Reading a nanobody interface on the sulfurtransferase TusA

A glutamate on one helix of the target stood out in the starting model, because an arginine and a tyrosine from different loops of the binder converged on it. The target was the sulfurtransferase TusA from Hyphomicrobiales, and the binder was a nanobody. All structures and binding effects described here were predicted by computation, and none was measured.

Target sequence: MTDETALDLDLSGLKCPLPVLRTAKALRGLPEGARLRVSCTDPMAAIDIPNLVRETGDRLDATERDGPLLRFTIRRGGAGPDPAG

Starting nanobody: QVQLVESGGGLVQTGDSLRLSCAASGRTSSLRAMGWFRQAPGKERELVAAILLRLGLTYYADFAKGRFTISRDNAKNMLYLRMSSLKPEDTAVYYCAAITAYYFEDDPSEWDYWGQGTQVTVSS

Co-folded model of the target and the binder:
């Protein structure tokens, strides 16, 4: 429990490119192995967030959709600021 | 490690168009975004437009929407800002800037590399 960093980020209502920018900012601040869960309502996020995650080298663990709501679960990869333990 | 050199500024009249250019050199593969800021006399530096280099996504400040276009020539490592329907309030020094992170805000302090600036003056 305490050995895992987790962050929930609500980007509902934000439009391209803001969901990408805010997700990238959050990932940059997270240590390796941390979980980021991002909520978006911009339909472009379904394309943009997976593309960002591939570019950053992180891992997209889940994509969920409930109507206009999109939710992404991202795992911070080894390129983060935290040393491997 | 990255050098940015602007060109294309000058004196123009209200309603004119002008294209600014920014040549990037050095270790440009580390760059993730590039953009244009401007600073008018007595005002703070403000973001005009930006582009996420790998993702191709563009951002425009409200005053720029519909009048300014940011673009990039991948083959030449050039960033452009085409400004149309220019107004006297667009008078400013325009700066090319670049960052190695996918995150940026309108805060100039978050940008890693800067050009020298090019003056744009729009007369009435």
């Amino acid at each position: 429990m305490t050995d895992e960093t987790a962050l929930d980020l609500d980007l509902s209502g934000l439009k391209c490119p803001l969901p990408v920018l805010r997700t990238a900012k959050a990932l940059r601040g997270l240590p390796e192995g941390a979980r980021l869960r991002v909520s978006c309502t911009d339909p472009m996020a379904a394309i943009d967030i997976p593309n960002l995650v591939r570019e950053t080298g992180d891992r997209l663990d889940a994509t969920e959709r409930d109507g206009p709501l999109l939710r992404f679960t991202i795992r911070r990869g080894g390129a983060g600021p935290d040393p491997a333990g | 490690q990255v050098q940015l050199v602007e060109s294309g500024g000058g004196l123009v009249q209200t309603g004119d168009s002008l294209r600014l250019s920014c040549a990037a050199s050095g270790r440009t593969s580390s760059l993730r975004a590039m953009g244009w800021f401007r600073q008018a006399p007595g005002k703070e530096r403000e973001l005009v437009a930006a582009i996420l280099l790998r993702l191709g996504l563009t951002y425009y400040a409200d005053f720029a929407k519909g009048r300014f276009t940011i673009s990039r020539d991948n083959a030449k490592n050039m960033l452009y800002l085409r400004m149309s329907s220019l107004k006297p309030e667009d008078t400013a020094v325009y700066y090319c800037a670049a960052i190695t992170a996918y995150y940026f805000e309108d805060d100039p302090s978050e940008w890693d590399y800067w050009g020298q600036g090019t003056q744009v003056t729009v007369s009435s």

Residues are numbered sequentially along each chain, without an antibody numbering scheme. The glutamate was target Glu55, and its partners were binder Arg54, in the CDR2 loop, and Tyr102, in CDR3. The site also offered nonpolar surface at target Pro17, Val20, Leu21 and Leu52, and positive charge at Lys25 and Arg28. Every swap was made in the binder, and each mutant was built on, and compared with, the best design so far.

The first mutant changed threonine 100 to glutamate and was predicted to be harmless. Neither side chain held a steady contact with the target from this CDR3 position, so the new charge had no evident partner. As with every mutant that brought no improvement, the swap was not carried forward.

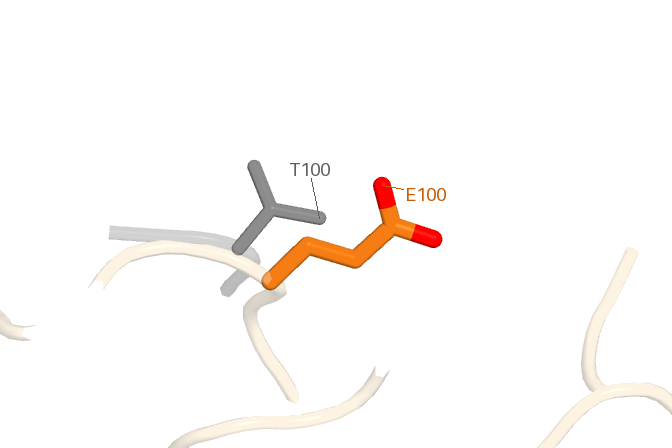
Threonine 100 (gray) to glutamate (orange), with no target residue, otherwise shown in blue, near enough to draw. Dashes in these pictures mark polar contacts in a single prediction; the discussion ignores those that don't recur across predictions.

Swapping leucine 55 to phenylalanine and tyrosine 103 to tryptophan was predicted to be very harmful. Binder Leu55 had rested against target Asn51 and Leu52, while Tyr103 had lain on target Ala24 and Lys25 and hydrogen-bonded to that lysine. The mutant could not be placed reliably on the target. Both new side chains were bulkier, so crowding was plausible, but neither could be blamed alone.

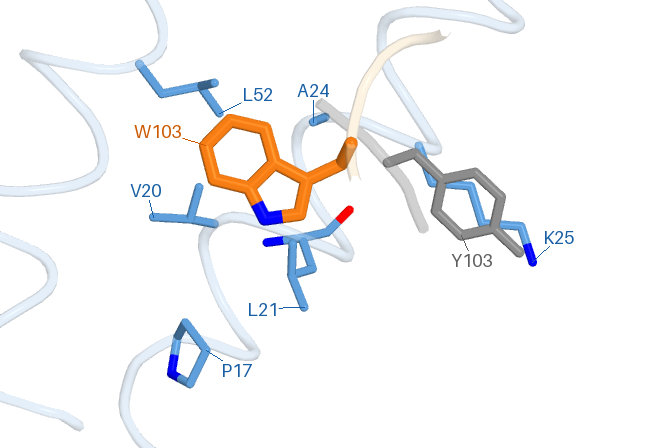
Tyrosine 103 to tryptophan, overlaid on the earlier pose beside target Leu21, Ala24 and Lys25.

The next mutant combined leucine 52 to tyrosine, leucine 55 to isoleucine, tyrosine 59 to glutamine and alanine 101 to valine. It was predicted to be strongly harmful. In CDR2, binder Leu52 had touched target Leu21, Leu55 had met target Asn51 and Leu52, and Tyr59 had grazed target Pro17. In CDR3, Ala101 had sat against target Arg28. No dependable arrangement of the complex emerged, perhaps because so much packing surface changed shape at once.

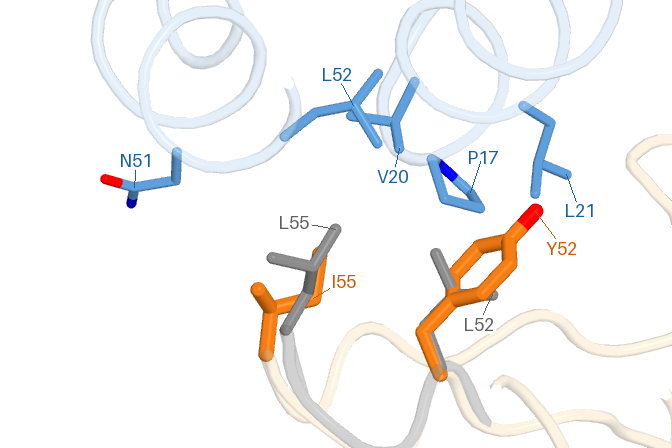
Leucine 55 to isoleucine and leucine 52 to tyrosine, overlaid on the earlier pose near target Leu21, Asn51 and Leu52.

On its own, glutamate 105 to arginine was predicted to be very harmful. This CDR3 glutamate had formed a salt bridge, a close pairing of opposite charges, with target Lys25. With arginine there, the binder's placement became uncertain. The likely reason was that the swap both removed an attraction and brought a positive charge toward a positive part of the target.

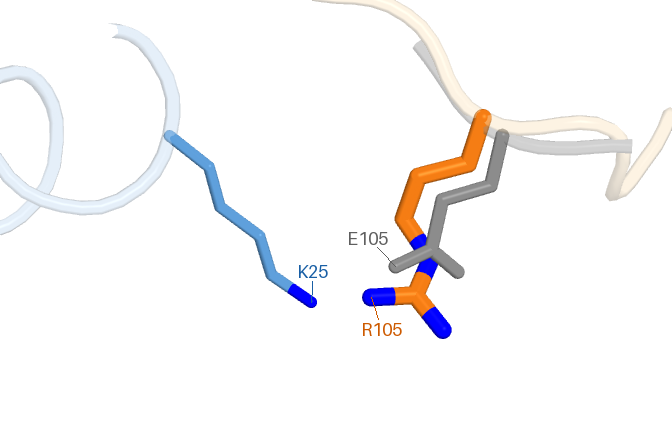
Glutamate 105 to arginine, overlaid on the earlier pose beside target Lys25.

Leucine 57 to arginine, paired with tyrosine 102 to aspartate, was predicted to be severely harmful. Binder Leu57, in CDR2, had nestled against target Pro17, Val20 and Asp48. Tyr102 had covered target Leu52, Glu55 and Thr56, with a hydrogen bond to Glu55. The mutant gave no trustworthy contacts to inspect. Burying a charge is generally costly, and the aspartate may also have repelled target Glu55.

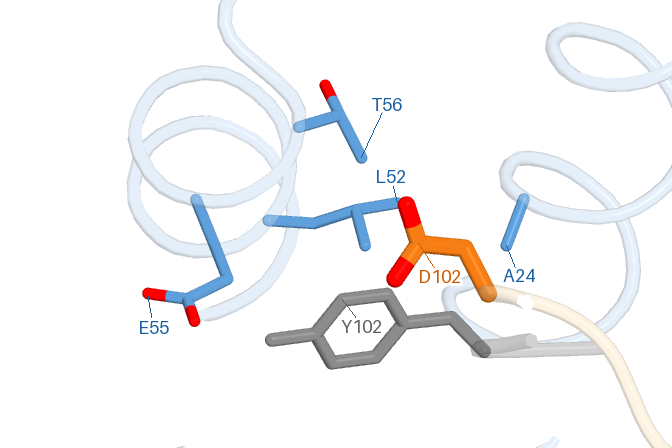
Tyrosine 102 to aspartate, overlaid on the earlier pose near target Leu52, Glu55 and Thr56.

Leucine 52 to tyrosine then appeared alone and was predicted to be very harmful. The binder's leucine had packed against target Leu21, whereas the tyrosine version found no convincing fit. A long, rigid ring with a polar tip probably suited that spot poorly. This swap could have sufficed to spoil the earlier mutant that contained it, although that did not clear the accompanying swaps.

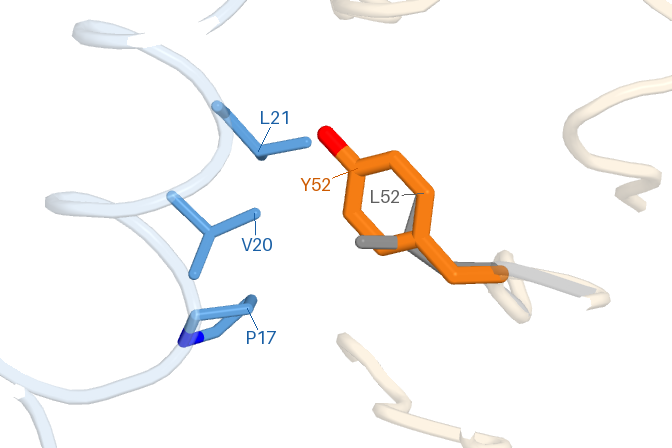
Leucine 52 to tyrosine, overlaid on the earlier pose near target Pro17, Val20 and Leu21.

A swap of serine 109 to aspartate, in CDR3, was predicted to be harmless. Neither residue engaged the target steadily. Elsewhere, binder Tyr103 gained packing and a hydrogen bond with target Arg28, which showed that extra contacts in a model need not mean a better design.

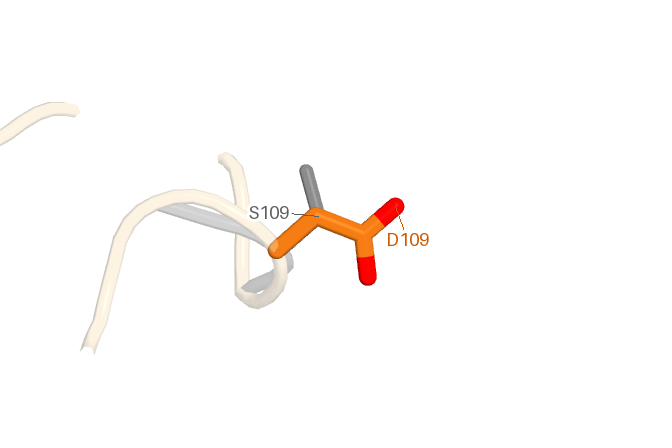
Serine 109 to aspartate, with no target residue close enough to appear.

Changing tyrosine 103 to phenylalanine was predicted to be harmless as well. Without the hydroxyl, the hydrogen bond to target Lys25 disappeared, and the ring lay against target Lys25 and Arg28 instead of Ala24 and Lys25. Lysine and arginine have long carbon stems on which a ring can rest, and that packing apparently served well enough.

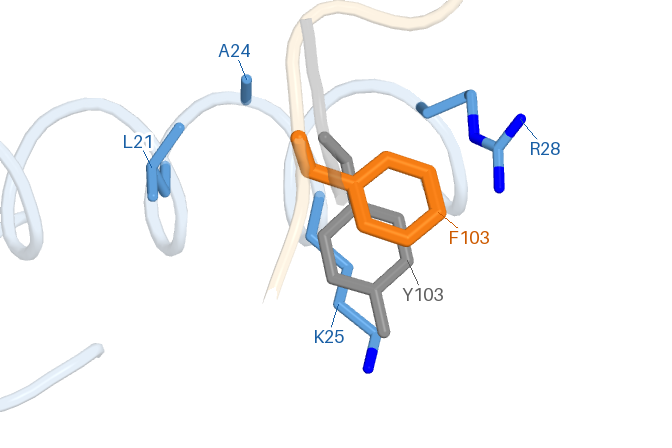
Tyrosine 103 to phenylalanine, among target Leu21, Ala24, Lys25 and Arg28.

At the same position, tyrosine 103 to arginine was predicted to be highly harmful. The tyrosine's contacts with target Ala24 and Lys25 gave way to a complex too uncertain to interpret. Since phenylalanine had managed without the hydrogen bond, a likelier cause was repulsion from target Lys25 and Arg28.

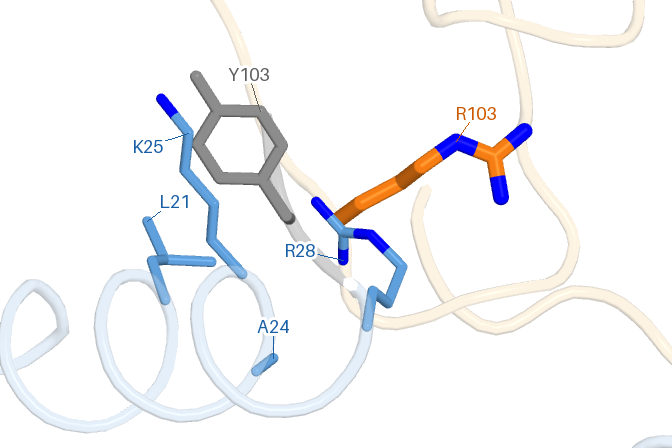
Tyrosine 103 to arginine, shown with target Leu21, Ala24, Lys25 and Arg28.

In CDR1, alanine 33 to threonine was predicted to be helpful, and this mutant became the best design so far. Neither alanine nor threonine made a lasting contact with the target, so the contacts did not explain the gain. Thr33 was carried forward.

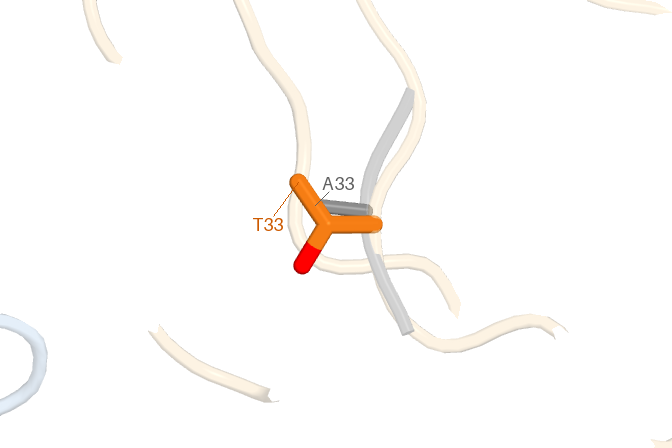
Alanine 33 to threonine, with no target residue within drawing distance.

On that background came leucine 55 to valine, tyrosine 59 to tryptophan, tyrosine 102 to leucine and tyrosine 103 to tryptophan, together predicted to be very harmful. Binder Leu55 had met target Asn51 and Leu52, and Tyr59 had leaned on target Leu18. Tyr102 had covered target Leu52, Glu55 and Thr56, while Tyr103 had spanned target Ala24, Lys25 and Arg28. The mutant had no well-defined position on the target. Shrinking some side chains while enlarging others may have left both gaps and clashes.

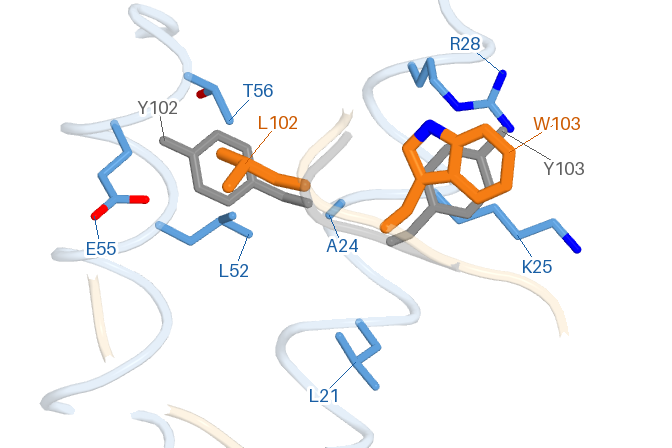
Tyrosine 102 to leucine and tyrosine 103 to tryptophan, near target Lys25, Arg28, Leu52 and Glu55.

A mutant with leucine 52 to isoleucine and leucine 57 to glutamate was predicted to be strongly harmful. Binder Leu52 had touched target Leu21, and Leu57 had touched target Pro17, Val20 and Asp48. Their replacements could not be located with confidence. Glutamate seemed a poor match for nonpolar surface beside an aspartate, although the differently branched isoleucine may have contributed.

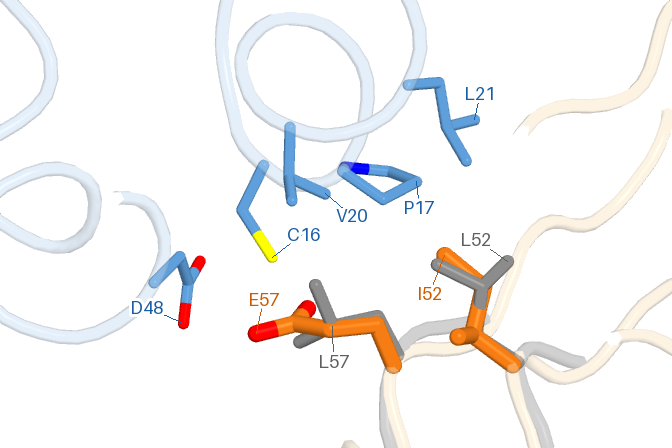
Leucine 57 to glutamate and leucine 52 to isoleucine, near target Pro17, Val20, Leu21 and Asp48.

Arginine 54 to histidine, leucine 55 to glutamate, leucine 57 to tyrosine and tyrosine 102 to tryptophan were jointly predicted to be very harmful. Binder Arg54 had made a salt bridge to target Glu55, and Tyr102 a hydrogen bond to it, while the leucines had supplied packing around target Val20 and Leu52. No reliable complex was obtained. Removing a positive charge and adding a negative one near target Glu55 looked unfavorable, but the individual effects could not be separated.

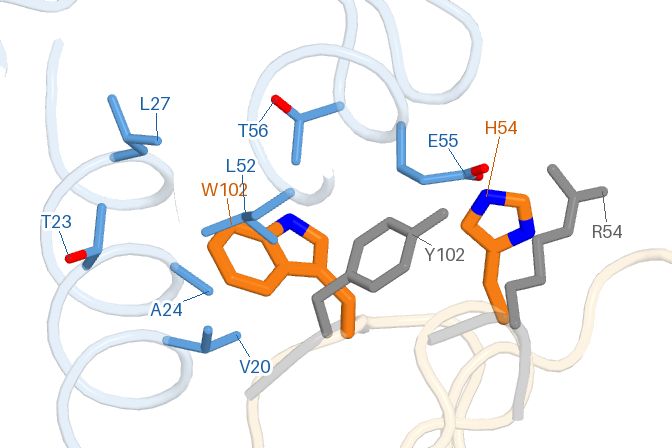
Tyrosine 102 to tryptophan and arginine 54 to histidine, overlaid on the earlier pose near target Leu52, Glu55 and Thr56.

The pairing of tyrosine 102 to glutamine with tyrosine 103 to phenylalanine was predicted to be harmful. The tyrosines had lain against the target helices bearing Glu55 and Lys25, respectively, and the mutant's placement was doubtful. Because Phe103 had been tolerated in the starting design, suspicion fell on Gln102, which lacked a ring to cover target Leu52.

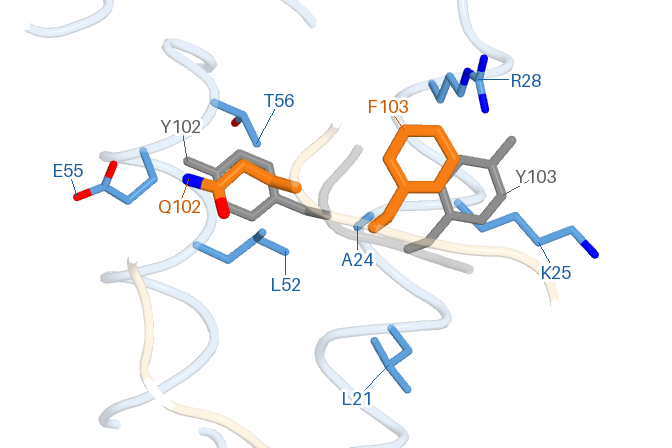
Tyrosine 102 to glutamine and tyrosine 103 to phenylalanine, beside target Lys25, Arg28, Leu52 and Glu55.

Serine 30 to arginine, together with tyrosine 103 to aspartate, was predicted to be helpful. In CDR1, where serine had had no steady partner, Arg30 formed a salt bridge with target Asp82. Asp103 kept the packing on target Ala24 and Lys25, added Leu21, and formed a salt bridge with Arg28. Meanwhile, the hydrogen bond from binder Tyr102 moved to the backbone of target Glu55. Either new charge pair could have explained the gain, and both swaps entered the best design so far.

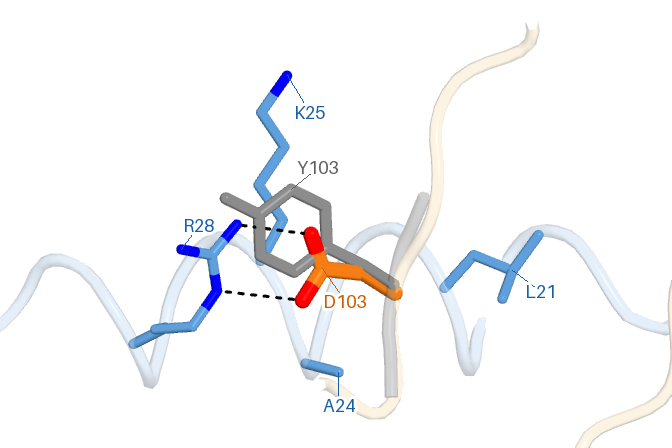
Tyrosine 103 to aspartate, among target Leu21, Ala24, Lys25 and Arg28.

The following mutant carried alanine 101 to glycine, aspartate 103 to histidine, glutamate 105 to phenylalanine and serine 109 to aspartate, and was predicted to be very harmful. His103 packed against target Arg28 and hydrogen-bonded to it, but the salt bridge was gone. Phe105 offered nothing in place of the bridge to target Lys25. Gly101 lost alanine's faint touch on target Arg28, and position 109 stayed out of contact. Losing the acids that faced this positive patch was a plausible cause.

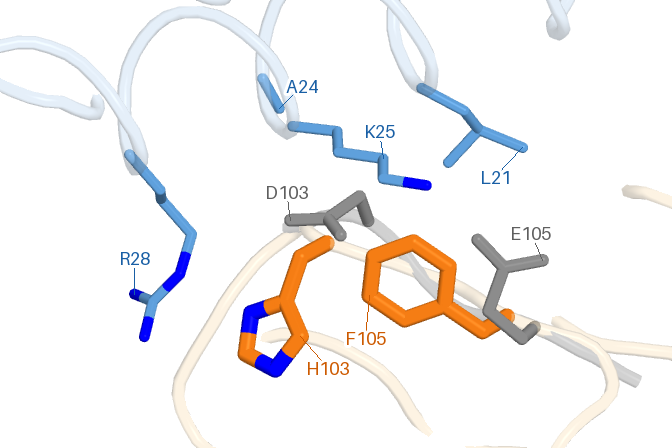
Aspartate 103 to histidine and glutamate 105 to phenylalanine, near target Leu21, Ala24, Lys25 and Arg28.

Swapping leucine 57 to isoleucine and threonine 100 to glutamate was predicted to be harmless. Ile57 retained the contacts with target Val20 and Asp48 and picked up Pro17, while binder Leu52 lost its packing on target Leu21. Position 100 again had no steady partner. A similar nonpolar side chain thus seemed acceptable at 57, but neither swap was kept.

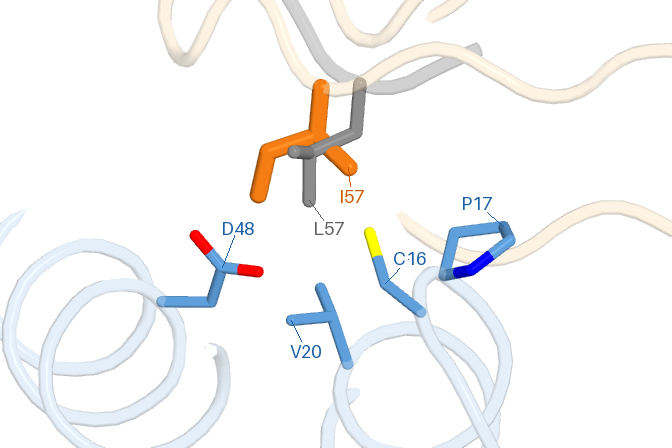
Leucine 57 to isoleucine, beside target Cys16, Pro17, Val20 and Asp48.

Arginine 32 to lysine, with aspartate 106 to glutamate, was predicted to be harmless and was not retained. Arg32, in CDR1, had only brushed target Pro83, and lysine made no steady contact. Position 106, in CDR3, engaged the target in neither form. Both swaps preserved charge outside the main interface, which probably explained the lack of change.

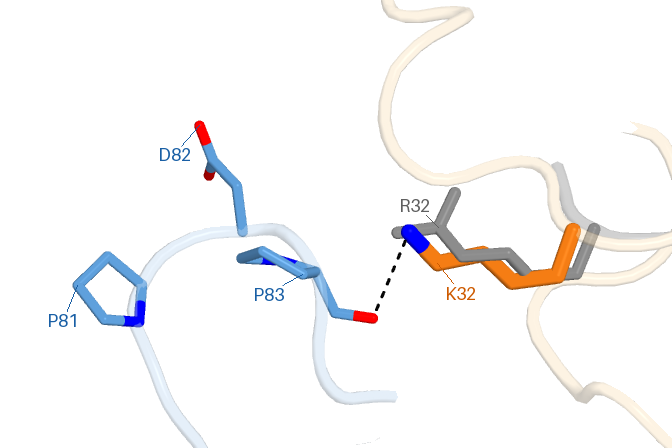
Arginine 32 to lysine, near target Pro81, Asp82 and Pro83.

A mutant combining arginine 32 to lysine, isoleucine 99 to valine, tyrosine 102 to tryptophan and aspartate 103 to tyrosine was predicted to be helpful, and it was kept. Trp102 lay on target Leu52 and Glu55, giving up the Thr56 contact and the backbone hydrogen bond. Tyr103 traded the salt bridge with target Arg28 for packing against it, and still covered Leu21, Ala24 and Lys25. Binder Lys32 and Val99 had no steady target contacts. Broader aromatic surfaces may have outweighed the lost polar bonds, but no swap could be credited alone.

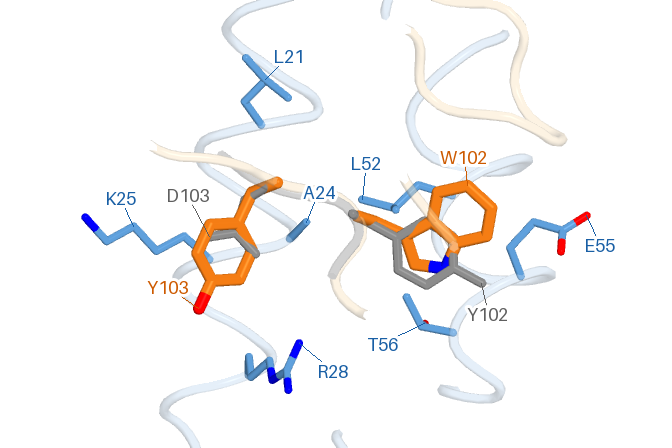
Tyrosine 102 to tryptophan and aspartate 103 to tyrosine, near target Leu21, Lys25, Arg28, Leu52 and Glu55.

That mutant was the best design overall: QVQLVESGGGLVQTGDSLRLSCAASGRTSRLKTMGWFRQAPGKERELVAAILLRLGLTYYADFAKGRFTISRDNAKNMLYLRMSSLKPEDTAVYYCAAVTAWYFEDDPSEWDYWGQGTQVTVSS

It differed from the start by serine 30 to arginine, arginine 32 to lysine, alanine 33 to threonine, isoleucine 99 to valine and tyrosine 102 to tryptophan. It was predicted to be far better than the starting nanobody, although its modelled interface carried only moderate confidence.

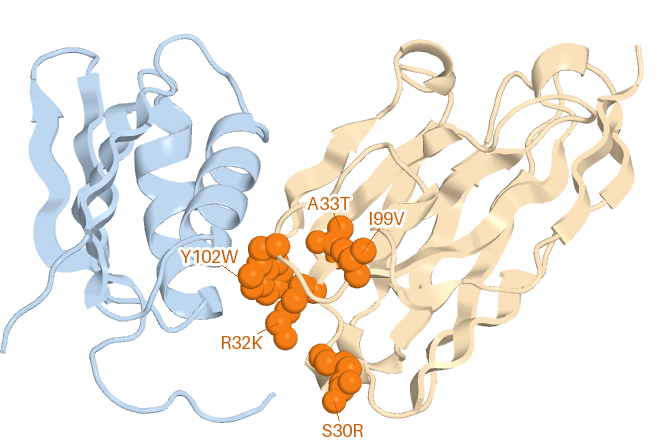
The whole final complex, with the target pale blue, the binder pale orange and the side chains that differ from the start as orange spheres.

Against this target, the predictions favored medium-sized nonpolar side chains in CDR2: leucine at 52 on target Leu21, leucine at 55 on target Asn51 and Leu52, and leucine or isoleucine at 57 on target Pro17, Val20 and Asp48. In CDR3 they favored tyrosine or tryptophan at 102, over target Leu52 and Glu55. Position 103 accepted tyrosine, phenylalanine or, alongside Arg30, aspartate. Binder Phe104 also lay on target Leu21 but was never varied. Opposite charges completed the interface, with binder Arg54 facing target Glu55 and binder Glu105 facing target Lys25, and Thr33 was favored without any steady contact.

The clearest things to avoid, by these predictions, were arginine at binder positions 103 or 105 and tyrosine at 52. Charges at 55 or 57, nonaromatic residues at 102 and tryptophan at 103 also fared poorly, though they were seen only alongside other swaps. Overall, the predictions favored a binder that covered the target's nonpolar surface without crowding it and met the neighboring charges with their opposites.